A tryptophan juts from a helix of the target, a bacterial Crp/Fnr family transcriptional regulator, at a site that mixes nonpolar side chains with arginines and acidic residues.

Target sequence: MPPNPSPEPPDHETDRSPQRPFLSPQEREAINRGRWFAALTPSLRHDIFRLGRVTRYTHGQLIVEQGELAQDWFSCASGAIRFRRTTPSGKQVTLAYVEPGIWVGEAEVLHRGPNTYDAHAHGPTTVLSVAEGVFRQLLRQHPEFGEALLTLQARRMRYLYWMMEDMATLPLRARLAKQLLHVLRRFGERAAVPGQRGPIGLSLVQDELAQLLGGSRQRINVELKWMEREGIIGIHQRNIVVYQQDQLEALAQQEGPDGRS

Starting nanobody binder: QWQLVESGGGLVQAGGSLRLSCTASGFTVGVYPMAWYRQTAGNEREWVAFITSGGSTEYAKSVKGRFTISRDNAKNTVYLQMNSLKPEDTAVYYCATIDPYDVLNESDHWGQGTPVTVSS

Predicted structure:
Amino acid sequence: MPPNPSPEPPDHETDRSPQRPFLSPQEREAINRGRWFAALTPSLRHDIFRLGRVTRYTHGQLIVEQGELAQDWFSCASGAIRFRRTTPSGKQVTLAYVEPGIWVGEAEVLHRGPNTYDAHAHGPTTVLSVAEGVFRQLLRQHPEFGEALLTLQARRMRYLYWMMEDMATLPLRARLAKQLLHVLRRFGERAAVPGQRGPIGLSLVQDELAQLLGGSRQRINVELKWMEREGIIGIHQRNIVVYQQDQLEALAQQEGPDGRS
Amino acid sequence: QWQLVESGGGLVQAGGSLRLSCTASGFTVGVYPMAWYRQTAGNEREWVAFITSGGSTEYAKSVKGRFTISRDNAKNTVYLQMNSLKPEDTAVYYCATIDPYDVLNESDHWGQGTPVTVSS
Repeated sequence: MPPNPSPEPPDHETDRSPQRPFLSPQEREAINRGRWFAALTPSLRHDIFRLGRVTRYTHGQLIVEQGELAQDWFSCASGAIRFRRTTPSGKQVTLAYVEPGIWVGEAEVLHRGPNTYDAHAHGPTTVLSVAEGVFRQLLRQHPEFGEALLTLQARRMRYLYWMMEDMATLPLRARLAKQLLHVLRRFGERAAVPGQRGPIGLSLVQDELAQLLGGSRQRINVELKWMEREGIIGIHQRNIVVYQQDQLEALAQQEGPDGRS
Repeated sequence: QWQLVESGGGLVQAGGSLRLSCTASGFTVGVYPMAWYRQTAGNEREWVAFITSGGSTEYAKSVKGRFTISRDNAKNTVYLQMNSLKPEDTAVYYCATIDPYDVLNESDHWGQGTPVTVSS
């Protein structure tokens, strides 16, 4: 029988290149705290760590480029990943921020098509990546992996349907309030005063809201200025701070046309 | 941070009624969809009822017409009114919520459950 390609571990282990990145204990723990990942079998989790590759990024560095062939299934181990799409009209839309312990990219790898989004590091960010070839090897070697991926996708699909219901049934002000609550929960610092959150970049909020909610930037700005006049938020030096989270939540619950001014 | 605490479970005779409560902390129940699930020993959790942030409700076929999900935003509480109870309704009942605007991350939260036993 001809020998297989060398099965020996990478010489890096015995050669000890000082530039080879490994996950820190904290980064490994962050991956392990992901509930979807933690529910995988121990052998699958072990193989993912063993066969994965670690890359560290500084703020704003490109991780995945829209239009390029998808090559990796990956997770955030530290920091955050900003997903953006450039529309055919040239507008940029932030689709999501991905926090540590969350896995993404499987749909694109399975589809074998071009990426539909850019992914950039938001702050200093560590990524654990699994190349397509290894991903498919894991699918073959661990029969439970495919079902785990389907469960993840099914959950994400249901969440998209509920968000689409909001788009069909809620006024712009309520949708804006919900999106602000989401962004500020993710990226706004807790203030010393209870019920306050922020700061977060104003352009981030305006870009996300204009594309996601179907309103113009001007319509979004009108609503934000109204919220500022009501004392619910403050806009300072291109940052948003929420002063009254309970009032923002009340706006998020408004249904019907009278919620507009 | 986000926490859900179920209460109101117990022993009830078949044909009886019980009202479960789920009190939330860290968020306001009217902002996010809320659901009830139940689980018998050795089985997967079964969806029971759902209320959207907009107030629309849906029910599993096995409970439709007997169970009613509702919420009281002033008390930050979601209820499951269970009428015409049957022995097959015996389970641990769980309350859950998610943030659907956070579709990629793990935004689902669950309570610890409250046991319900329906005697024949």

Every structure and outcome here comes from prediction, and no affinity has been measured. Numbering runs sequentially along each chain, without an antibody scheme. Each mutant is made from and compared with the working design, which changes only when a mutant improves on it.

Problem: In binder CDR3, I98 rests against target Y159 and W162, while S107 grazes target R35 and Y159. Can I98L with S107R be expected to benefit binding?

Solution: No, the pair is predicted to be detrimental. R107 forms a salt bridge with target E99, but L98 leaves target Y159, and binder Y101 and L104 lose some packing. Those losses may outweigh the new bridge.

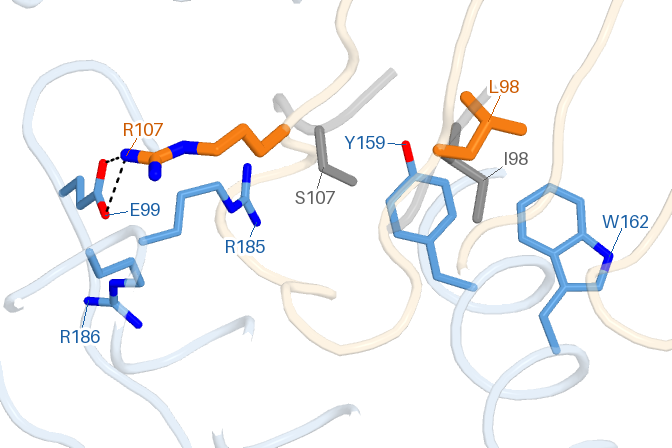
S107R and I98L (old side chains gray, new orange) near target E99, Y159 and W162 (blue). These views use one predicted model apiece and draw its polar contacts as dashes; a bond that most other predictions lack is treated as absent in the text.

Problem: Binder Y101 lies among target M163, K178, Q179 and H182 and hydrogen-bonds to D166. Binder D102 pairs with target R185 and R186. What would you expect Y101F with D102N to do to binding?

Solution: Probably weaken it greatly. The complex cannot be modelled reliably. Removing a hydroxyl and a negative charge together may unseat CDR3.

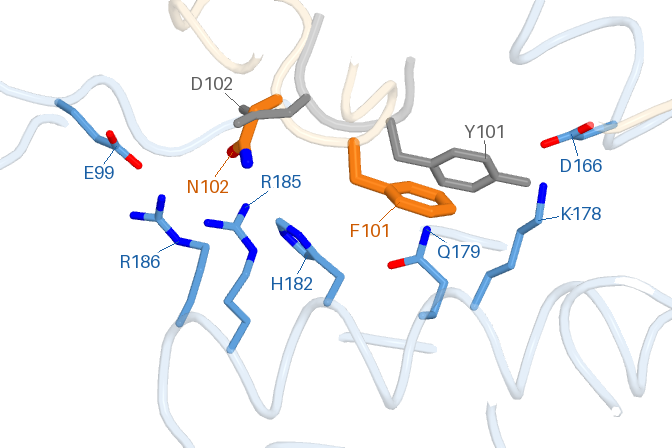
Y101F and D102N near target D166, R185 and R186.

Problem: Binder G30 in CDR1 brushes target Q253, and T52 in CDR2 leans on target E165. What is the expected outcome of G30T with T52Y?

Solution: Binding is likely impaired. T30 gains a hydrogen bond to target Q253 and Y52 still meets target E165, so the contacts do not explain the decline.

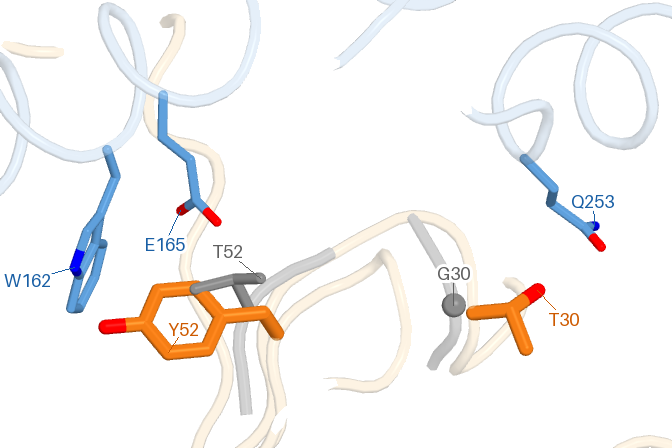
T52Y and G30T near target W162, E165 and Q253.

Problem: Binder Y101 sits against target D166 and K178, while N105 hydrogen-bonds to the backbone of target Y97 and E99. True or false: Y101V with N105L weakens predicted binding?

Solution: True, and by a wide margin, leaving no dependable pose. Valine probably lacks the ring's reach, and leucine's side chain cannot hydrogen-bond.

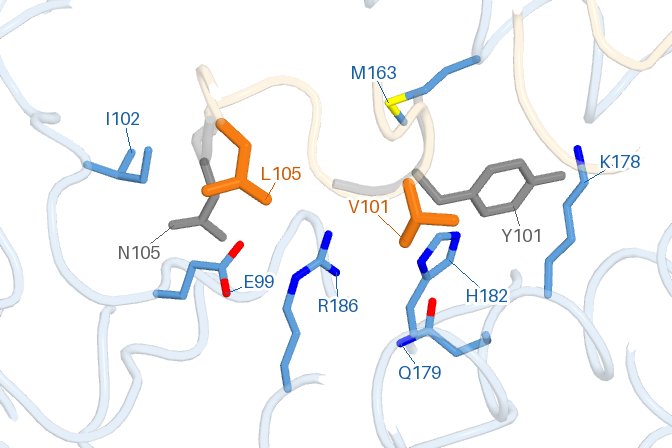
Y101V and N105L near target E99, K178 and H182.

Problem: Binder V103 contacts target R156, Y159 and L160. Binder E106 bonds to the backbone of target R35 and W36, and binder D108 pairs with that arginine. Would V103D, E106W and D108E make a stronger or weaker candidate?

Solution: Much weaker, the prediction suggests, with placement uncertain. Putting a charge beside target L160 could be costly, as could losing the glutamate's hydrogen bonds.

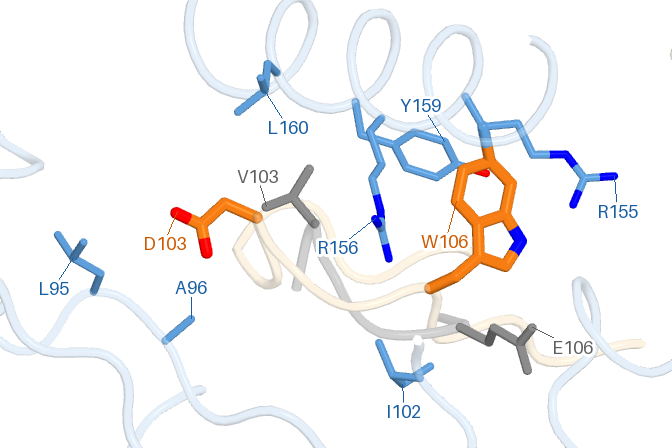
E106W and V103D near target R156, Y159 and L160.

Problem: Binder Y101, D102 and N105 engage the target's D166, arginine pair and Y97 backbone, respectively. Can Y101W, D102N and N105D together be expected to help?

Solution: No, they are predicted to be highly detrimental, and no trustworthy complex emerges. Moving negative charge from the arginines toward backbone carbonyls may hurt, but no substitution is tested alone.

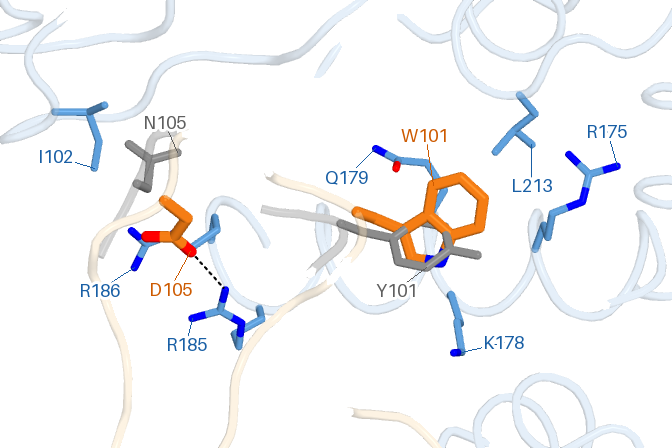
Y101W and N105D near target I102, K178 and R186.

Problem: Binder G54 has no lasting contact, S56 skims target E165, and P100 nestles against target Y159 and W162. What would you expect from G54K, S56H and P100F?

Solution: Probably much weaker binding, as the modelled binder finds no reliable position. One possibility is that the compact, rigid proline helps shape CDR3.

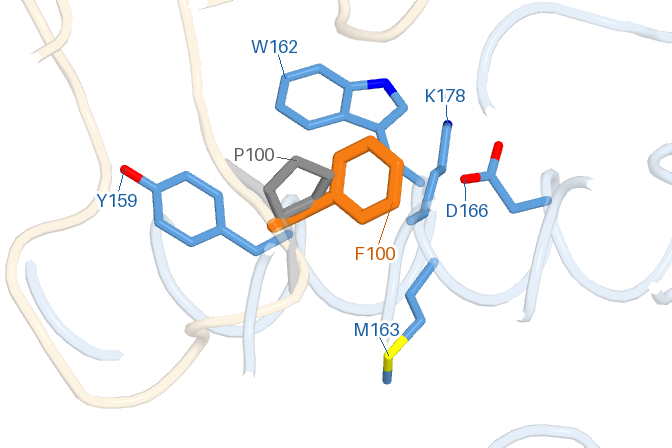
P100F near target Y159, W162 and M163.

Problem: Binder V31 touches target E249, A252 and Q253, while D102 and N105 hold the target's arginine pair and backbone. What outcome is expected for V31E, D102T and N105V?

Solution: Binding is likely severely impaired, and the pose is unresolved. Binder E31 could repel target E249, while the other substitutions remove polar anchors.

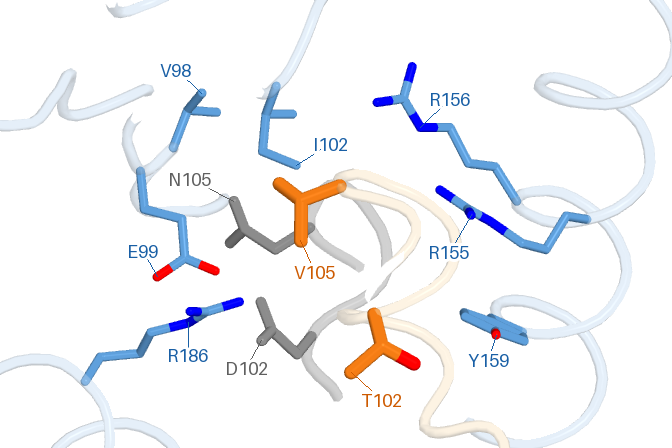
N105V and D102T, laid onto the working design's pose, near target E99, I102 and R186.

Problem: Binder T28 hydrogen-bonds to target E249, and V103 lies against target R156, Y159 and L160. True or false: T28S with V103P weakens predicted binding?

Solution: False; predicted binding barely shifts. S28 bonds to target E249 through both side chain and backbone, while P103 retains only target Y159. A small nonpolar replacement seems tolerable in this pairing. Neither substitution is kept.

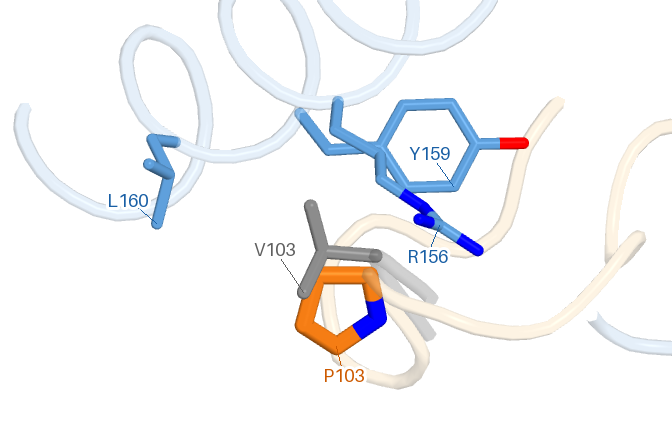
V103P near target R156, Y159 and L160.

Problem: Binder T28 meets target E249, and I98 meets target Y159 and W162. Would T28S with I98V make a stronger or weaker candidate?

Solution: Stronger, by prediction, and both enter the working design. Each smaller residue keeps its partners, while binder V103 loses target Y159. The contacts offer no clear reason for the gain.

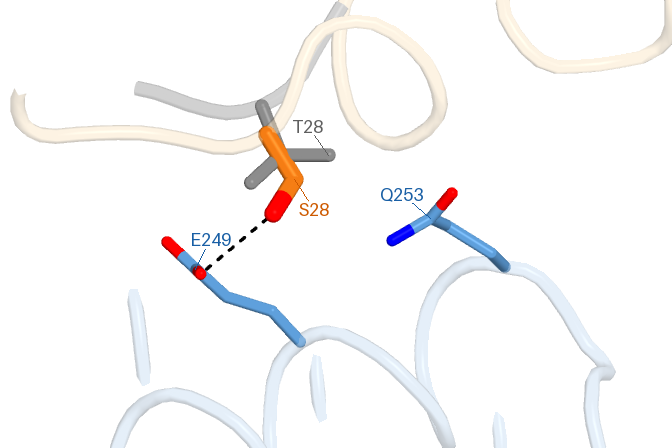
T28S near target E249 and Q253.

Problem: Binder G30 brushes target Q253, V103 touches target R156 and L160, and L104 touches target V98 and R156. Can G30I, V103K and L104H be regarded as beneficial?

Solution: No, they are predicted to be very harmful, with no credible docking. Lysine and histidine may be too polar for this patch, and lysine could repel target R156.

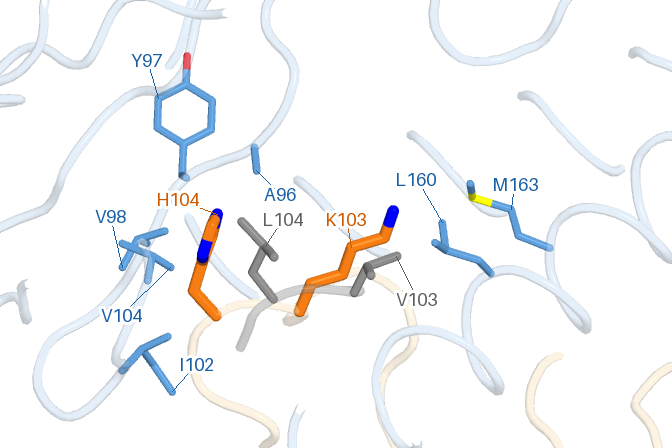
L104H and V103K, laid onto the working design's pose, near target A96, V98 and L160.

Problem: Binder P33 in CDR1 rests on target W162, and N105 bonds to the target backbone. What would you expect P33F with N105M to do?

Solution: Probably weaken binding sharply; the modelled arrangement is unreliable. Phenylalanine may crowd the tryptophan, and methionine cannot reproduce asparagine's hydrogen bonds.

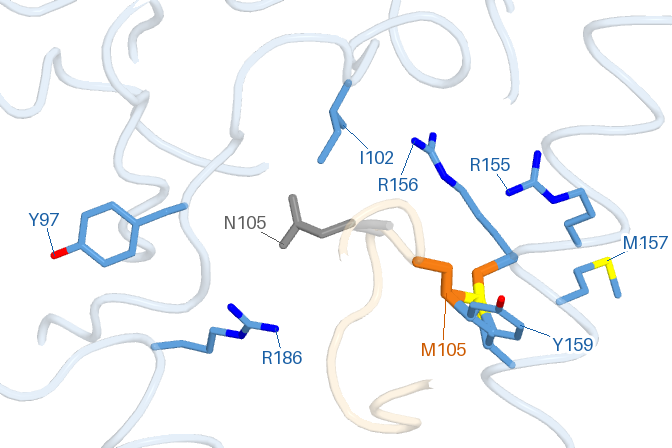
N105M near target Y97, I102 and R186.

Problem: Binder G54 lacks a steady partner, while L104 contacts target V98 and R156. What is the expected outcome of G54R with L104I?

Solution: Binding is likely improved, and both are carried forward. R54 reaches target L170, hydrogen-bonds to T169 and forms a salt bridge with E255. Binder I104 shifts onto target A96, its backbone bonding to target R155 and R156. The arginine's added reach plausibly helps, though either substitution could contribute.

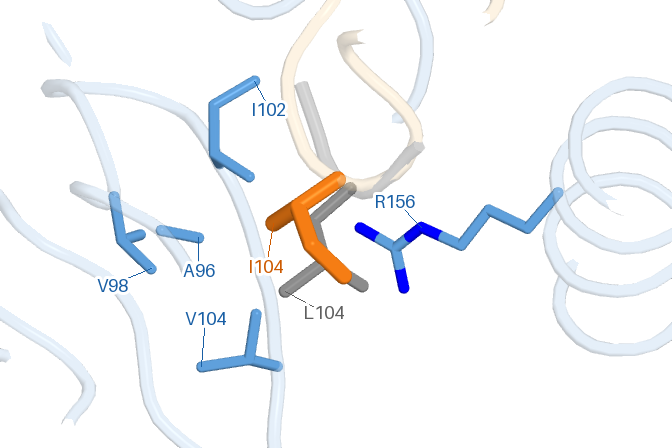
L104I near target A96, V98 and R156.

Problem: Binder P33 touches target W162, S107 skirts target R35, Y159 and R185, and D108 pairs with target R35. True or false: P33V, S107H and D108I weaken predicted binding?

Solution: False, predicted binding strengthens, and all three are kept. V33 stays on target W162, H107 hydrogen-bonds to target E99 and Y159, and binder T52 gains a bond to target E165. These may outweigh losing the salt bridge and binder Y101's bond to target D166.

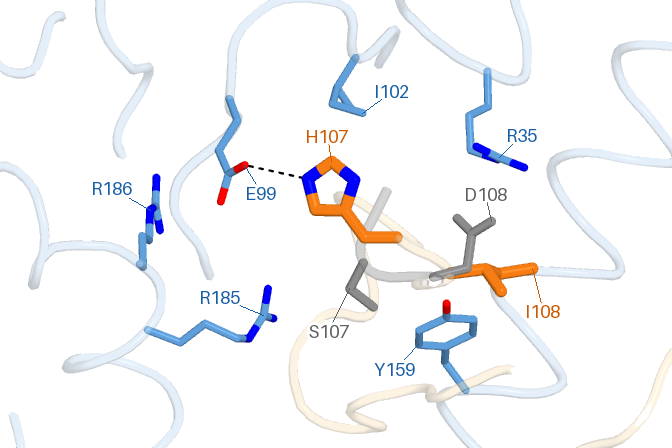
S107H and D108I near target R35, E99 and Y159.

Problem: Binder S56 now hydrogen-bonds to target E165, and P100 abuts target W162 and M163. Would S56K with P100I make a stronger or weaker candidate?

Solution: Weaker, the prediction indicates. I100 meets target Y159 and W162, but K56 only grazes target Y161, and binder T52 also releases target E165. Losing the bonds to that glutamate may be the cost.

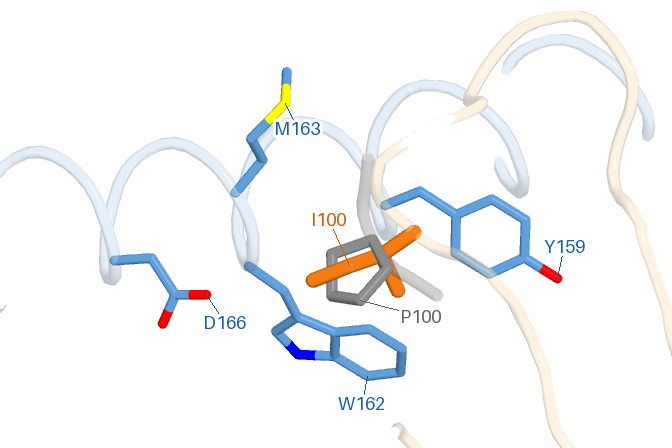
P100I near target Y159, W162 and M163.

Problem: Binder T57 has no stable contact, V98 touches target Y159 and W162, and Y101 lies among target M163, D166, K178, Q179 and H182. Can T57L, V98I and Y101W be expected to help?

Solution: Yes, they are predicted to be beneficial and are kept. W101 extends to target M167, R175 and L213 and restores the hydrogen bond to D166. Binder I98 keeps the same partners and L57 gains none, so better pocket filling is a plausible, unproven explanation.

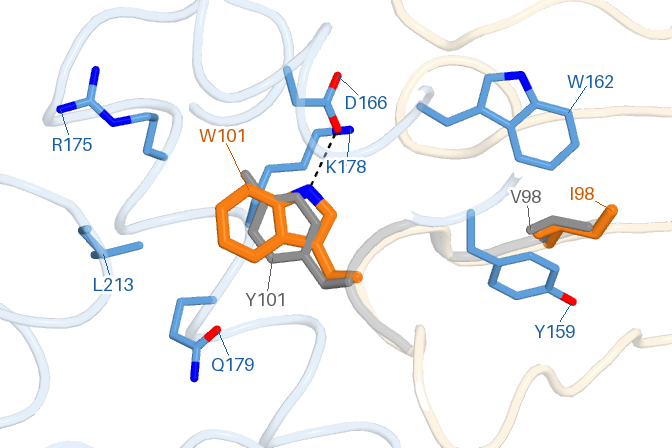
Y101W and V98I near target W162, D166, R175 and L213.

Problem: Binder T52 bonds to target E165, D102 rests on target H182, and H107 bonds to target E99, Y159 and R186. What would you expect from T52L, D102Y and H107Y?

Solution: Much weaker binding is predicted. L52 loses target E165, Y107 keeps target E99, and Y102 reaches target A96, E208 and L212. Binder W101 leaves target M163 and D166, suggesting that CDR3 is displaced.

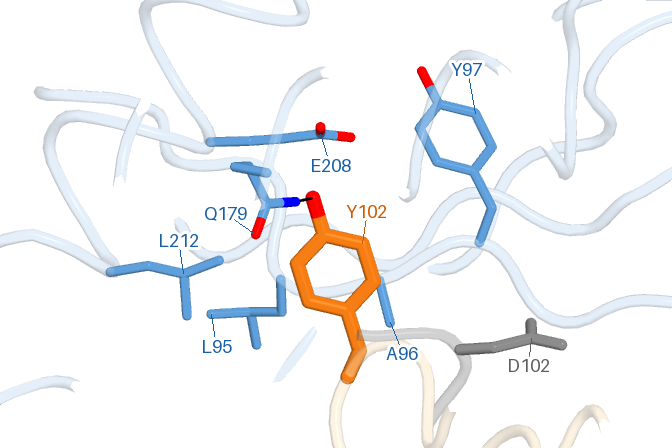
D102Y, with the earlier binder laid onto the new pose, near target A96, E208 and L212.

The best design carries T28S, P33V, G54R, T57L, Y101W, L104I, S107H and D108I. It is predicted to be far better than the start, with a confidently modelled interface.

Final sequence: QWQLVESGGGLVQAGGSLRLSCTASGFSVGVYVMAWYRQTAGNEREWVAFITSRGSLEYAKSVKGRFTISRDNAKNTVYLQMNSLKPEDTAVYYCATIDPWDVINEHIHWGQGTPVTVSS

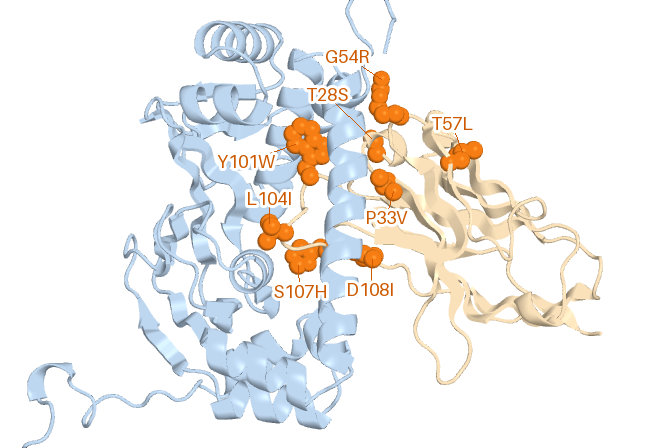
The final complex, with the target pale blue, the binder pale orange and side chains changed from the start as orange spheres.

The predictions favor a binder anchored by CDR3, although every lesson comes from combined substitutions. Position 101 suits a large aromatic able to hydrogen-bond to target D166. Compact nonpolar residues at 33, 98 and 100 fit around target W162, and nonpolar residues suit 103 and 104. Around this core, the favored polar contacts join binder S28 to target E249, T52 and S56 to target E165, R54 to target E255, and H107 to target E99.

The predictions also favor keeping binder D102 and N105, since every mutant replacing either fares far worse. They discourage charge at binder position 103 and bulkier side chains at 52, 56 and 100.